# Designing a nanobody against ribosomal protein uL30

The starting design is a 122-residue nanobody modelled against uL30, a protein of the large ribosomal subunit from a Nitrososphaeria archaeon. All structures and binding changes here are computed predictions, not experimental observations.

Target sequence: MSEEPRCLLVVRLRGPSGTSEEIEYSLRLIRLKRSNWATLVRNEPSQLGLLRKVAPYVTWGEPDPKVLAAVLEKRAETWNGVPKEKAYEELGCRDALELATKVCSGEIDLKALWFRFKPYFRLHPPKGGLKRSIKRFYGDKGEAGYRGPAINDLVIRMV

Starting nanobody: QVQLQESGGGLVQAGGSLRLSCAASGTINSINTMGWYRQAPGKERELVASITGVGYANYADSVKGRFTISRDNAKNTVYLQMNSLKPEDTAVYYCAVRVVISPAYYEPKRYWGQGTQVTVSS

Co-folded model of the target and the binder:
């Protein structure tokens, strides 16, 4: 049994304009090509290393299954236009909440998820806007970097 | 630089209850997960229960329905309510937390309490 979430929810805050080639390459590795795009990364050392490298450009934290379910329902895109209900069924799930719960626990691996869904979520800009600078870190009058459970408060405003 | 203060252990009769507490303090940006582990003599330390910052809880099969984990994020404190205790629950119980010191350099680190003895007599 895992003691922590198996994945992290990541949102890109700063767009490609003015971003170095090295940073943009790292963001493309985790499939975040534009601002307001989100994804899930495995809570594993290699992925944490990528997050550290791009920390000034993204924010992340532990997903709440209910928030991830809302993202799946409203923003997730399947391959080849397959209806989401069929994608849930093919993953052994009845709905988005069951899928989100199993992804958060690690019962469904991200590789299996990305076989059915595109590995990014195109989110709406946050309702009410961002309250702090995107050029400073969370907890230091900014929005960037690790924010823990507060990632869910942000993401629900972007669904 | 995280300190964990555990309390609530002791001796109890089978069928009884205990409530463990663990408060985290020190230089903390965020606490990722909090949990309880236990280790009986000659056994490996095992996860009993864990809880995320959003309240998602996981339990070992051996304690489901009898133990309840909860946390108070404002106080950085985690609790384990242990009901219907059995002699096989006898162990040293350790609080564990994963913390992030800096949001710029995400590297969660696990900290352990010193442990508190729980003894369940038959």
């Amino acid at each position: 049994m895992s003691e922590e979430p198996r994945c992290l929810l990541v949102v890109r805050l700063r767009g490609p304009s003015g971003t170095s080639e090295e940073i943009e390459y790292s963001l493309r590795l985790i499939r975040l090509k534009r601002s307001n795009w989100a994804t899930l990364v495995r809570n594993e050392p290699s992925q944490l290393g990528l997050l550290r490298k791009v920390a000034p450009y993204v924010t992340w934290g532990e997903p709440d299954p209910k928030v991830l379910a809302a993202v799946l329902e409203k923003r997730a895109e399947t391959w080849n236009g397959v209806p989401k209900e069929k994608a849930y069924e093919e993953l052994g799930c009845r709905d988005a909440l069951e899928l989100a719960t199993k992804v958060c626990s690690g019962e469904i691996d991200l590789k299996a998820l990305w076989f059915r869904f595109k590995p990014y979520f195109r989110l709406h800009p946050p309702k009410g806007g961002l309250k702090r600078s995107i050029k400073r870190f969370y907890g230091d009058k900014g929005e960037a970097g690790y924010r823990g459970p507060a990632i869910n408060d942000l993401v629900i405003r972007m669904v | 630089q995280v300190q964990l203060q555990e309390s609530g252990g002791g001796l109890v009769q089978a069928g009884g209850s205990l409530r463990l507490s663990c408060a985290a303090s020190g230089t903390i940006n965020s606490i990722n997960t909090m949990g309880w582990y236990r280790q009986a003599p000659g056994k490996e330390r095992e996860l009993v229960a864990s809880i995320t910052g959003v309240g998602y809880a996981n339990y070992a099969d051996s304690v489901k329905g009898r133990f309840t984990i909860s946390r108070d994020n404002a106080k950085n404190t985690v609790y384990l309510q242990m009901n219907s205790l059995k002699p096989e629950d006898t162990a040293v119980y350790y609080c564990a937390v994963r913390v992030v010191i800096s949001p710029a350099y995400y590297e969660p680190k696990r900290y352990w309490g010193q442990g508190t003895q729980v003894t369940v007599s038959s």

Numbering runs sequentially along each chain, without an antibody scheme. In the nanobody's third binding loop, CDR3, Tyr106 nestles among target Leu8, Leu48, Trp60 and Tyr146, while Val100 and Pro103 lean on that same target tyrosine. Binder Tyr37, Leu47, Ser50, Arg98 and Arg110 gather around the target's acidic N-terminal segment. In CDR1, Asn32 hydrogen-bonds to target Glu62, and in CDR2, Val54 rests on target Asp64 and Pro149.

Each variant is made from, and compared with, the best design so far, called the template.

1. Y56F/A104D changes binder Tyr56, which grazes target Thr101, and Ala104, which rests on target Phe137. The pair is computed to be unfavorable, and the variant has no reliable placement on the target. A carboxylate may be costly against a nonpolar ring, though either mutation could be responsible.

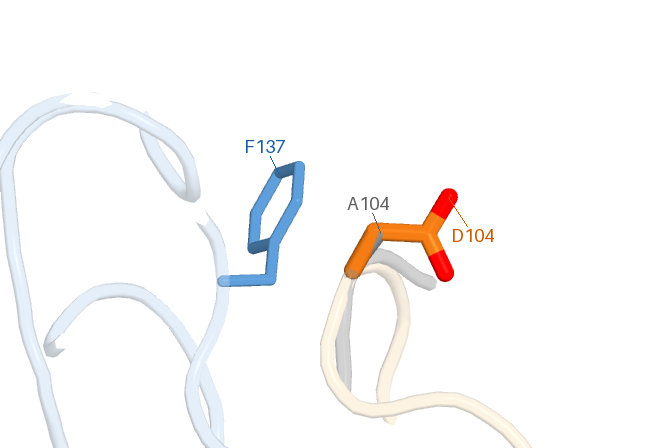
A104D beside target Phe137, with the old side chain in gray, the new one in orange and the target in blue. Throughout, dashed lines are the polar contacts of just the one model drawn; the text counts only contacts that most of the models share.

2. N58Y/A104G replaces binder Asn58, lying against target Met1, and again the alanine on target Phe137. This variant is inferior by the score, with its binding geometry unresolved. Glycine removes a methyl group and loosens the backbone, which could contribute.

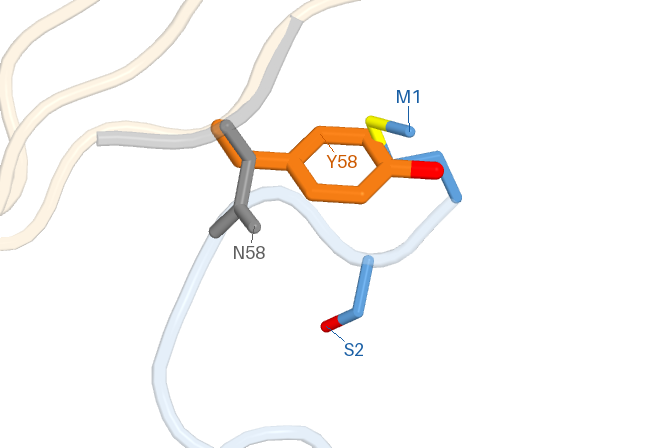
N58Y near target Met1 and Ser2, overlaid on the template's pose.

3. T33I/P108S alters binder Thr33, which brushes target Glu3, Glu4 and Pro5, and binder Pro108, which has no lasting partner. The result is expected to be a weaker binder. No dependable structure emerges, and such faint original contacts do not explain the loss.

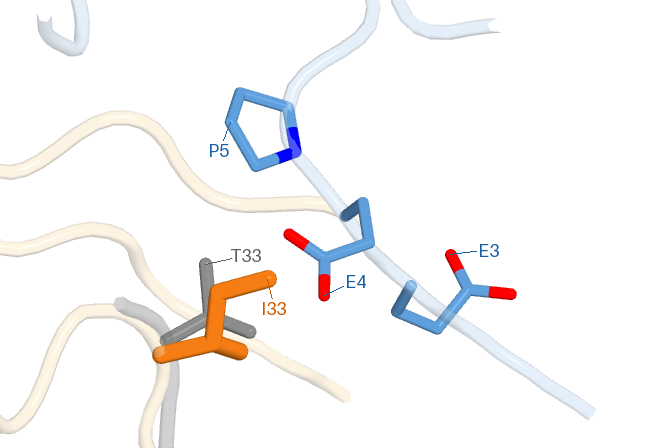
T33I alongside target Glu3, Glu4 and Pro5.

4. Y56D/Y106L/P108V changes two peripheral binder residues together with Tyr106, the ring among target Leu8, Leu48, Trp60 and Tyr146. By the score, the combination is inferior. Its new contacts are uncertain, but leucine may fill this hydrophobic patch less well than tyrosine.

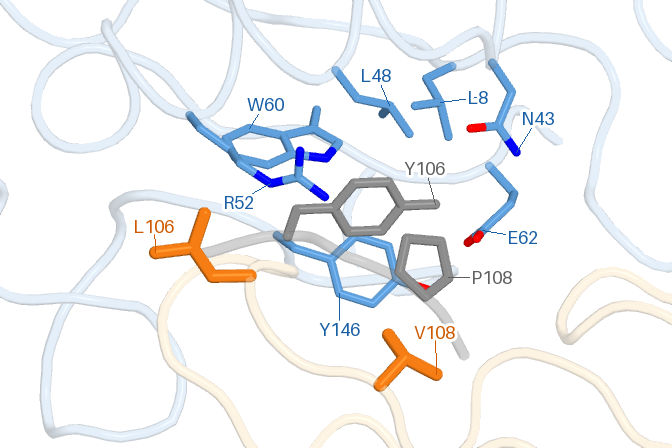
Y106L/P108V with target residues including Leu8, Leu48, Trp60 and Tyr146.

5. P103R acts alone on binder Pro103, which lies against target Tyr146 and shares a backbone-to-backbone hydrogen bond with it. The mutation is computed to be unfavorable and leaves the docking uncertain. Proline restricts the backbone, so it plausibly holds the loop in shape for that bond.

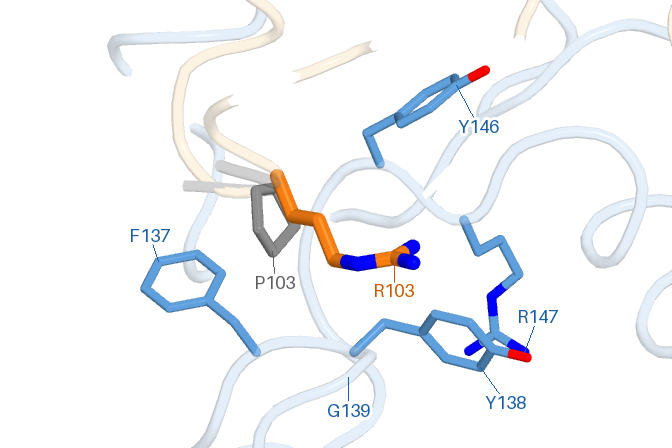
P103R near target Phe137, Tyr138, Tyr146 and Arg147.

6. G53N/R98H replaces binder Gly53, just within reach of target Pro149, and Arg98, which forms a salt bridge with target Glu4. A weaker binder is expected, and its orientation is unclear. Histidine, shorter than arginine and mostly neutral, probably cannot keep the bridge, although the new asparagine may also matter.

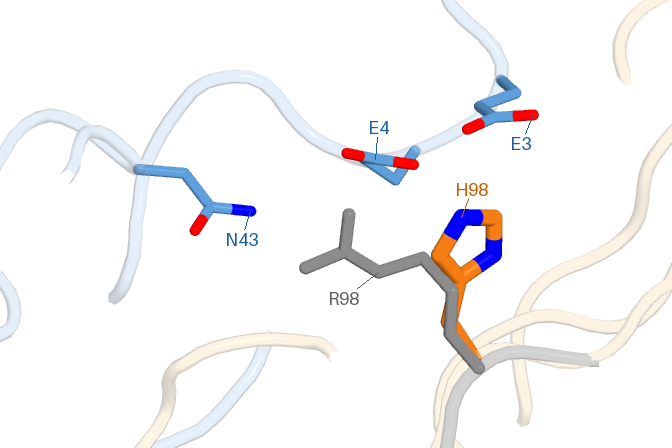
R98H near target Glu3, Glu4 and Asn43, overlaid on the template's pose.

7. S30D puts a charge on binder Ser30, a neighbor of target Tyr146. The variant is inferior by the score and cannot be placed with confidence. Aspartate may pay for shedding water beside the ring without gaining a positive partner.

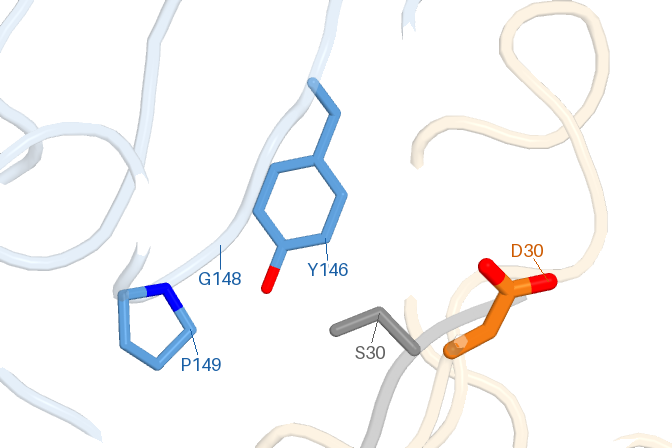
S30D with target Tyr146, Gly148 and Pro149.

8. S50N enlarges binder Ser50, which sits against target Glu3. This is computed to be unfavorable, so the starting design remains the template. Without a trustworthy structure, crowding of the target's N-terminal segment is only a possible explanation.

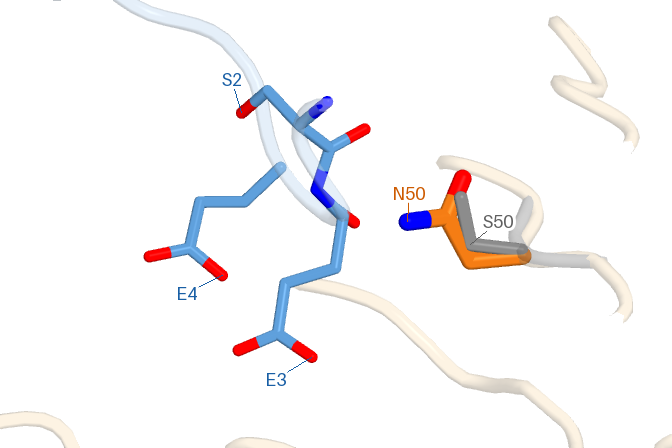
S50N beside target Ser2, Glu3 and Glu4, overlaid on the template's pose.

9. Y59K swaps binder Tyr59, in glancing contact with target Met1, for lysine. The variant is expected to be a stronger binder and becomes the template. Lysine also only skims Met1, so direct contacts do not explain the gain.

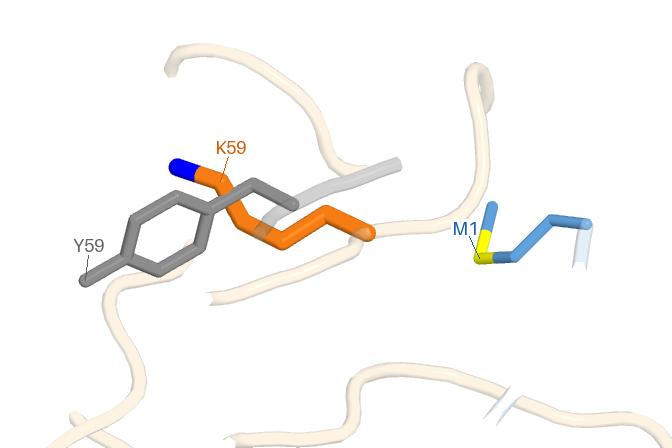
Y59K near target Met1.

10. N32V/Y56V/N58D changes three binder residues. In the new template, Asn32 touches target Pro5 and hydrogen-bonds to Glu62. Binder Tyr56 now lies on target Pro65, Cys104 and Ser105 and bonds to the Thr101 backbone, while binder Asn58 meets target Met1 and bonds to the Ser2 backbone. The trio is far superior by the score, and all three are carried forward. Val32 contacts target Pro5 and Tyr146, Val56 keeps target Pro65 and Cys104, and Asp58 forms a salt bridge with target Arg6. Nearby, binder Thr33 reaches target Pro5 and bonds to the Glu3 backbone, and binder Leu47 reaches target Ser2. Compact nonpolar contacts and a charge pair seem to outweigh the lost hydrogen bonds, but no single mutation can take the credit.

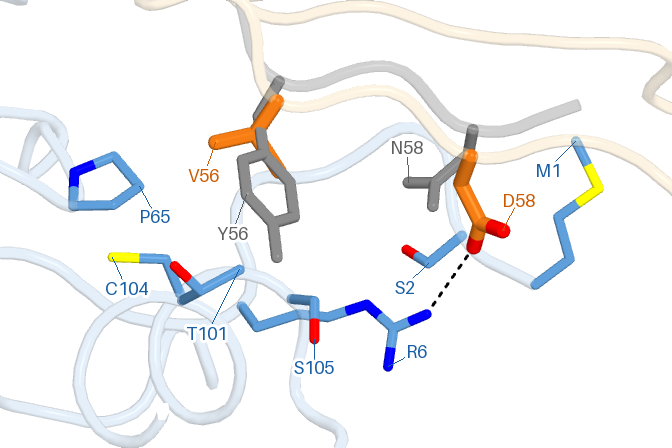
Y56V/N58D with target residues including Met1, Arg6, Pro65 and Cys104.

11. D58W/P103L replaces binder Asp58, paired with target Arg6, and Pro103, which here touches target Phe137 and Gly145 and bonds to the Tyr146 backbone. The change is computed to be strongly unfavorable. Trp58 rests on target Met1 without the salt bridge, and Leu103 meets target Gly139 and Tyr146 without the backbone bond. Binder Val32 also loses target Tyr146, though binder Arg98 gains packing with target Glu4. The added hydrophobic bulk apparently cannot replace the polar links.

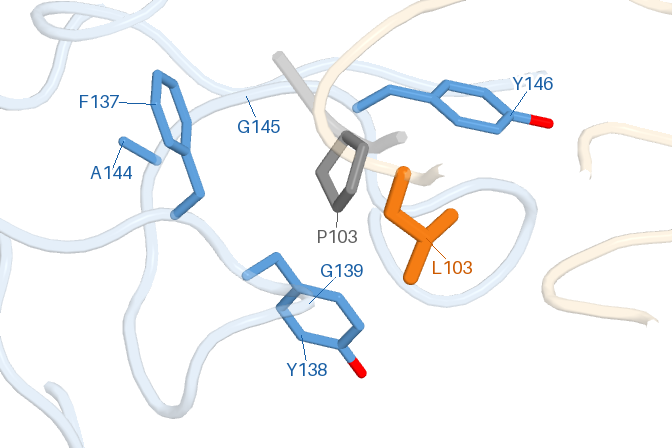
P103L among target Phe137, Gly139, Gly145 and Tyr146.

12. T52S/D58Y/K59Y alters binder Thr52 on target Pro5, Asp58 at target Arg6 and Lys59 near target Met1. This variant is expected to be a weaker binder. Ser52 and Tyr59 hold no steady contacts, and Tyr58 trades the bridge for target Met1. Binder Thr33 and Leu47 lose their recent gains, while binder Arg98 packs against target Glu4 and binder Tyr106 bonds to target Glu62. The missing charge pair and looser hold around Pro5 are likely contributors.

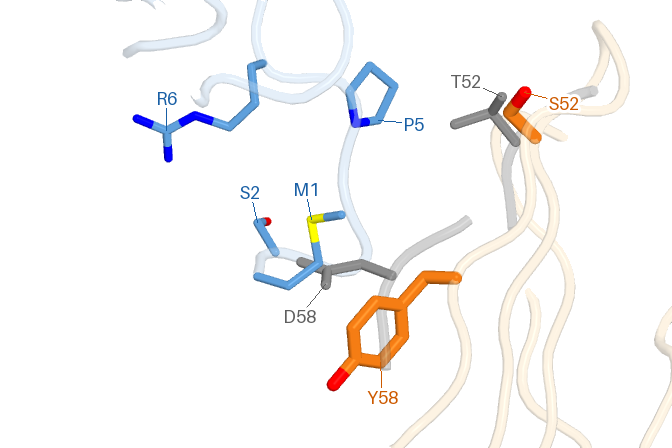
T52S/D58Y with target Met1, Ser2, Pro5 and Arg6.

13. K59D reverses the charge of binder Lys59, at the fringe of target Met1. The score is essentially unchanged, and the template keeps lysine. Aspartate makes the same marginal contact, suggesting that the earlier gain owed more to removing tyrosine than to adding positive charge.

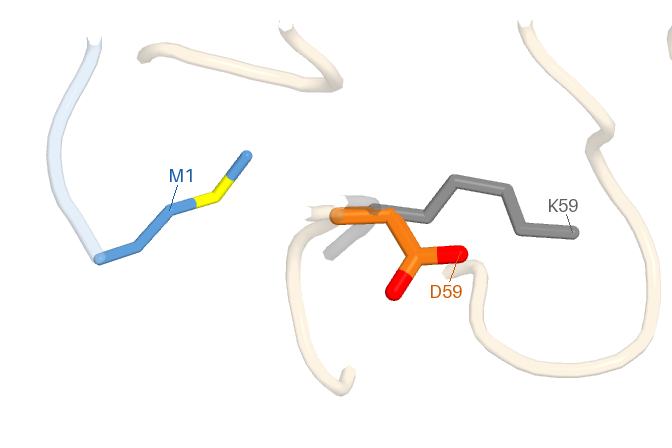
K59D near target Met1.

14. V54T/Y106N puts polar side chains in place of binder Val54, on target Asp64 and Pro149, and binder Tyr106, in the patch around target Trp60. A much weaker binder is expected, with no convincing docked arrangement. Losing the large ring is the likeliest cause, although the two mutations cannot be separated.

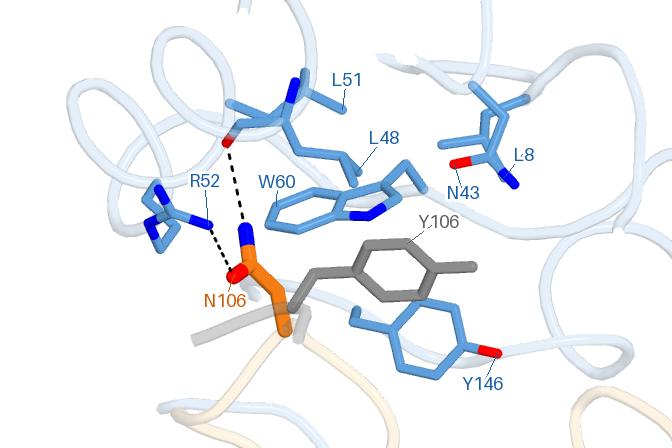
Y106N with target residues including Leu8, Leu48, Trp60 and Tyr146.

15. V32Y/T52N/V100I changes binder Val32, which spans target Pro5 and Tyr146, along with binder Thr52 and Val100, which touch that proline and tyrosine respectively. The variant is far inferior by the score, and its contacts cannot be assigned. Larger side chains may overfill an already snug region.

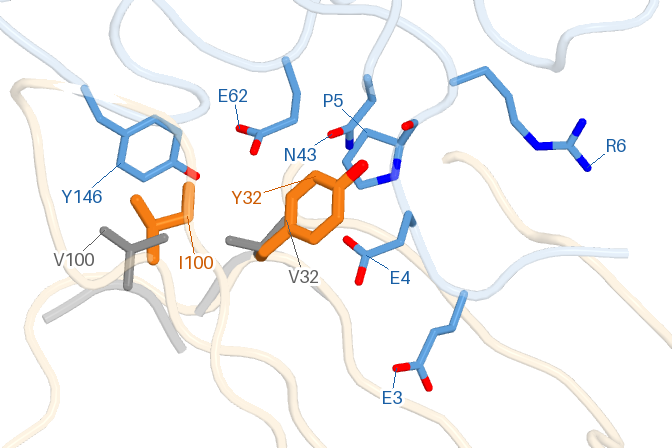
V32Y/V100I near target Pro5, Glu62 and Tyr146, overlaid on the template's pose.

16. G53S/Y105T replaces binder Gly53, scarcely touching target Pro149, and Tyr105, lying against target Arg52. The pair is computed to be favorable and joins the template. Ser53 hydrogen-bonds to target Glu62 and settles against Pro149, while Thr105 makes a backbone hydrogen bond to target Arg52. Binder Val54 adds contact with target Glu62, and binder Thr33 exchanges target Pro5 for Glu4. The new hydrogen bonds plausibly help, though each mutation's share is unknown.

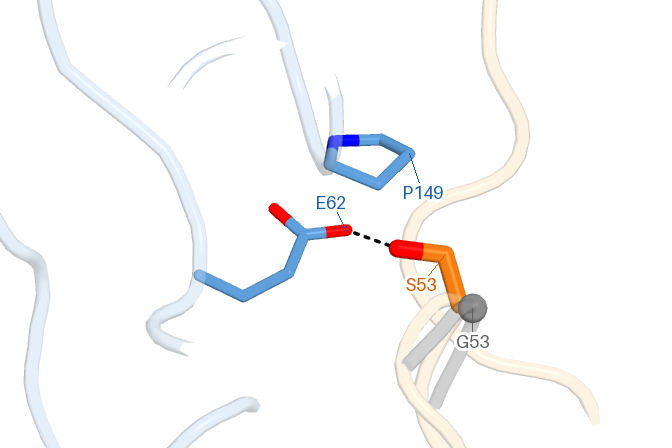
G53S with target Glu62 and Pro149.

17. D58Y/Y106W changes binder Asp58, now touching target Met1 as well as bridging to Arg6, and Tyr106, still in the target's hydrophobic patch. The result is expected to be a much weaker binder. Tyr58 keeps only Met1, and Trp106 retains target Leu48, Trp60 and Tyr146 but misses Leu8. Binder Pro103 loses its packing with target Tyr146, and binder Thr105 its bond to target Arg52. The bigger ring may displace CDR3, compounding the loss of the salt bridge.

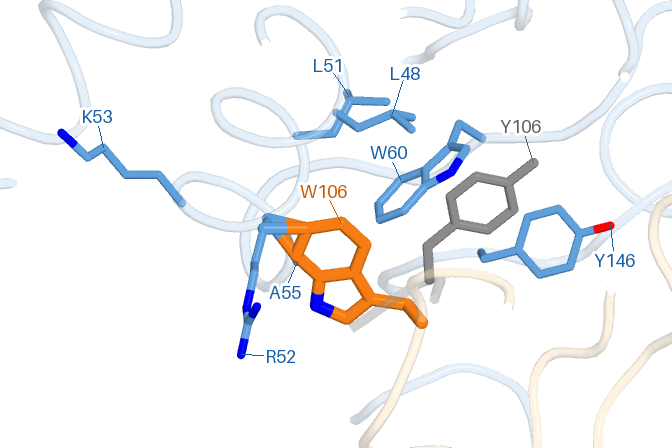
Y106W with target residues including Leu48, Arg52, Trp60 and Tyr146.

The best design overall is variant 16, carrying N32V/G53S/Y56V/N58D/Y59K/Y105T. It is expected to be a much stronger binder than the starting nanobody, and its interface is modelled with confidence.

Final nanobody: QVQLQESGGGLVQAGGSLRLSCAASGTINSIVTMGWYRQAPGKERELVASITSVGVADKADSVKGRFTISRDNAKNTVYLQMNSLKPEDTAVYYCAVRVVISPATYEPKRYWGQGTQVTVSS

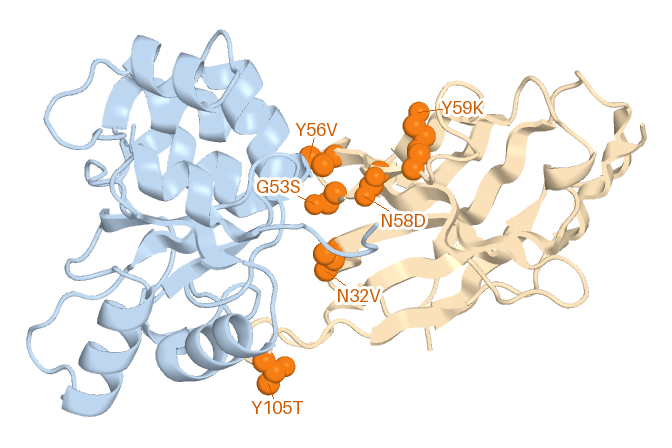
The final complex, with the target in pale blue, the binder in pale orange and side chains that differ from the start as orange spheres.

Against this target, the predictions favor a CDR3 that keeps Tyr106 among target Leu8, Leu48, Trp60 and Tyr146, Pro103 bonded to the target's Tyr146 backbone, and small, nonpolar Ala104 on target Phe137. Complementary charges complete the hold: binder Arg98, Arg110, Asp58 and Glu107 pair with target Glu4, Glu3, Arg6 and Arg52, respectively.

Elsewhere, the predictions favor compact side chains. Valines at binder positions 32 and 56 cover target Pro5 and Pro65, with binder Thr52 also on Pro5. Binder Ser50, Ser53 and Thr105 supply hydrogen bonds to target Ser2, Glu62 and Arg52, and binder position 59 accepts either charge.

The clearest mutations to avoid are S30D, S50N and P103R, each computed to be unfavorable alone. Every variant that replaces binder Tyr106 or Ala104, or puts an aromatic ring at binder position 58, is also inferior by the score, though always in company with other mutations.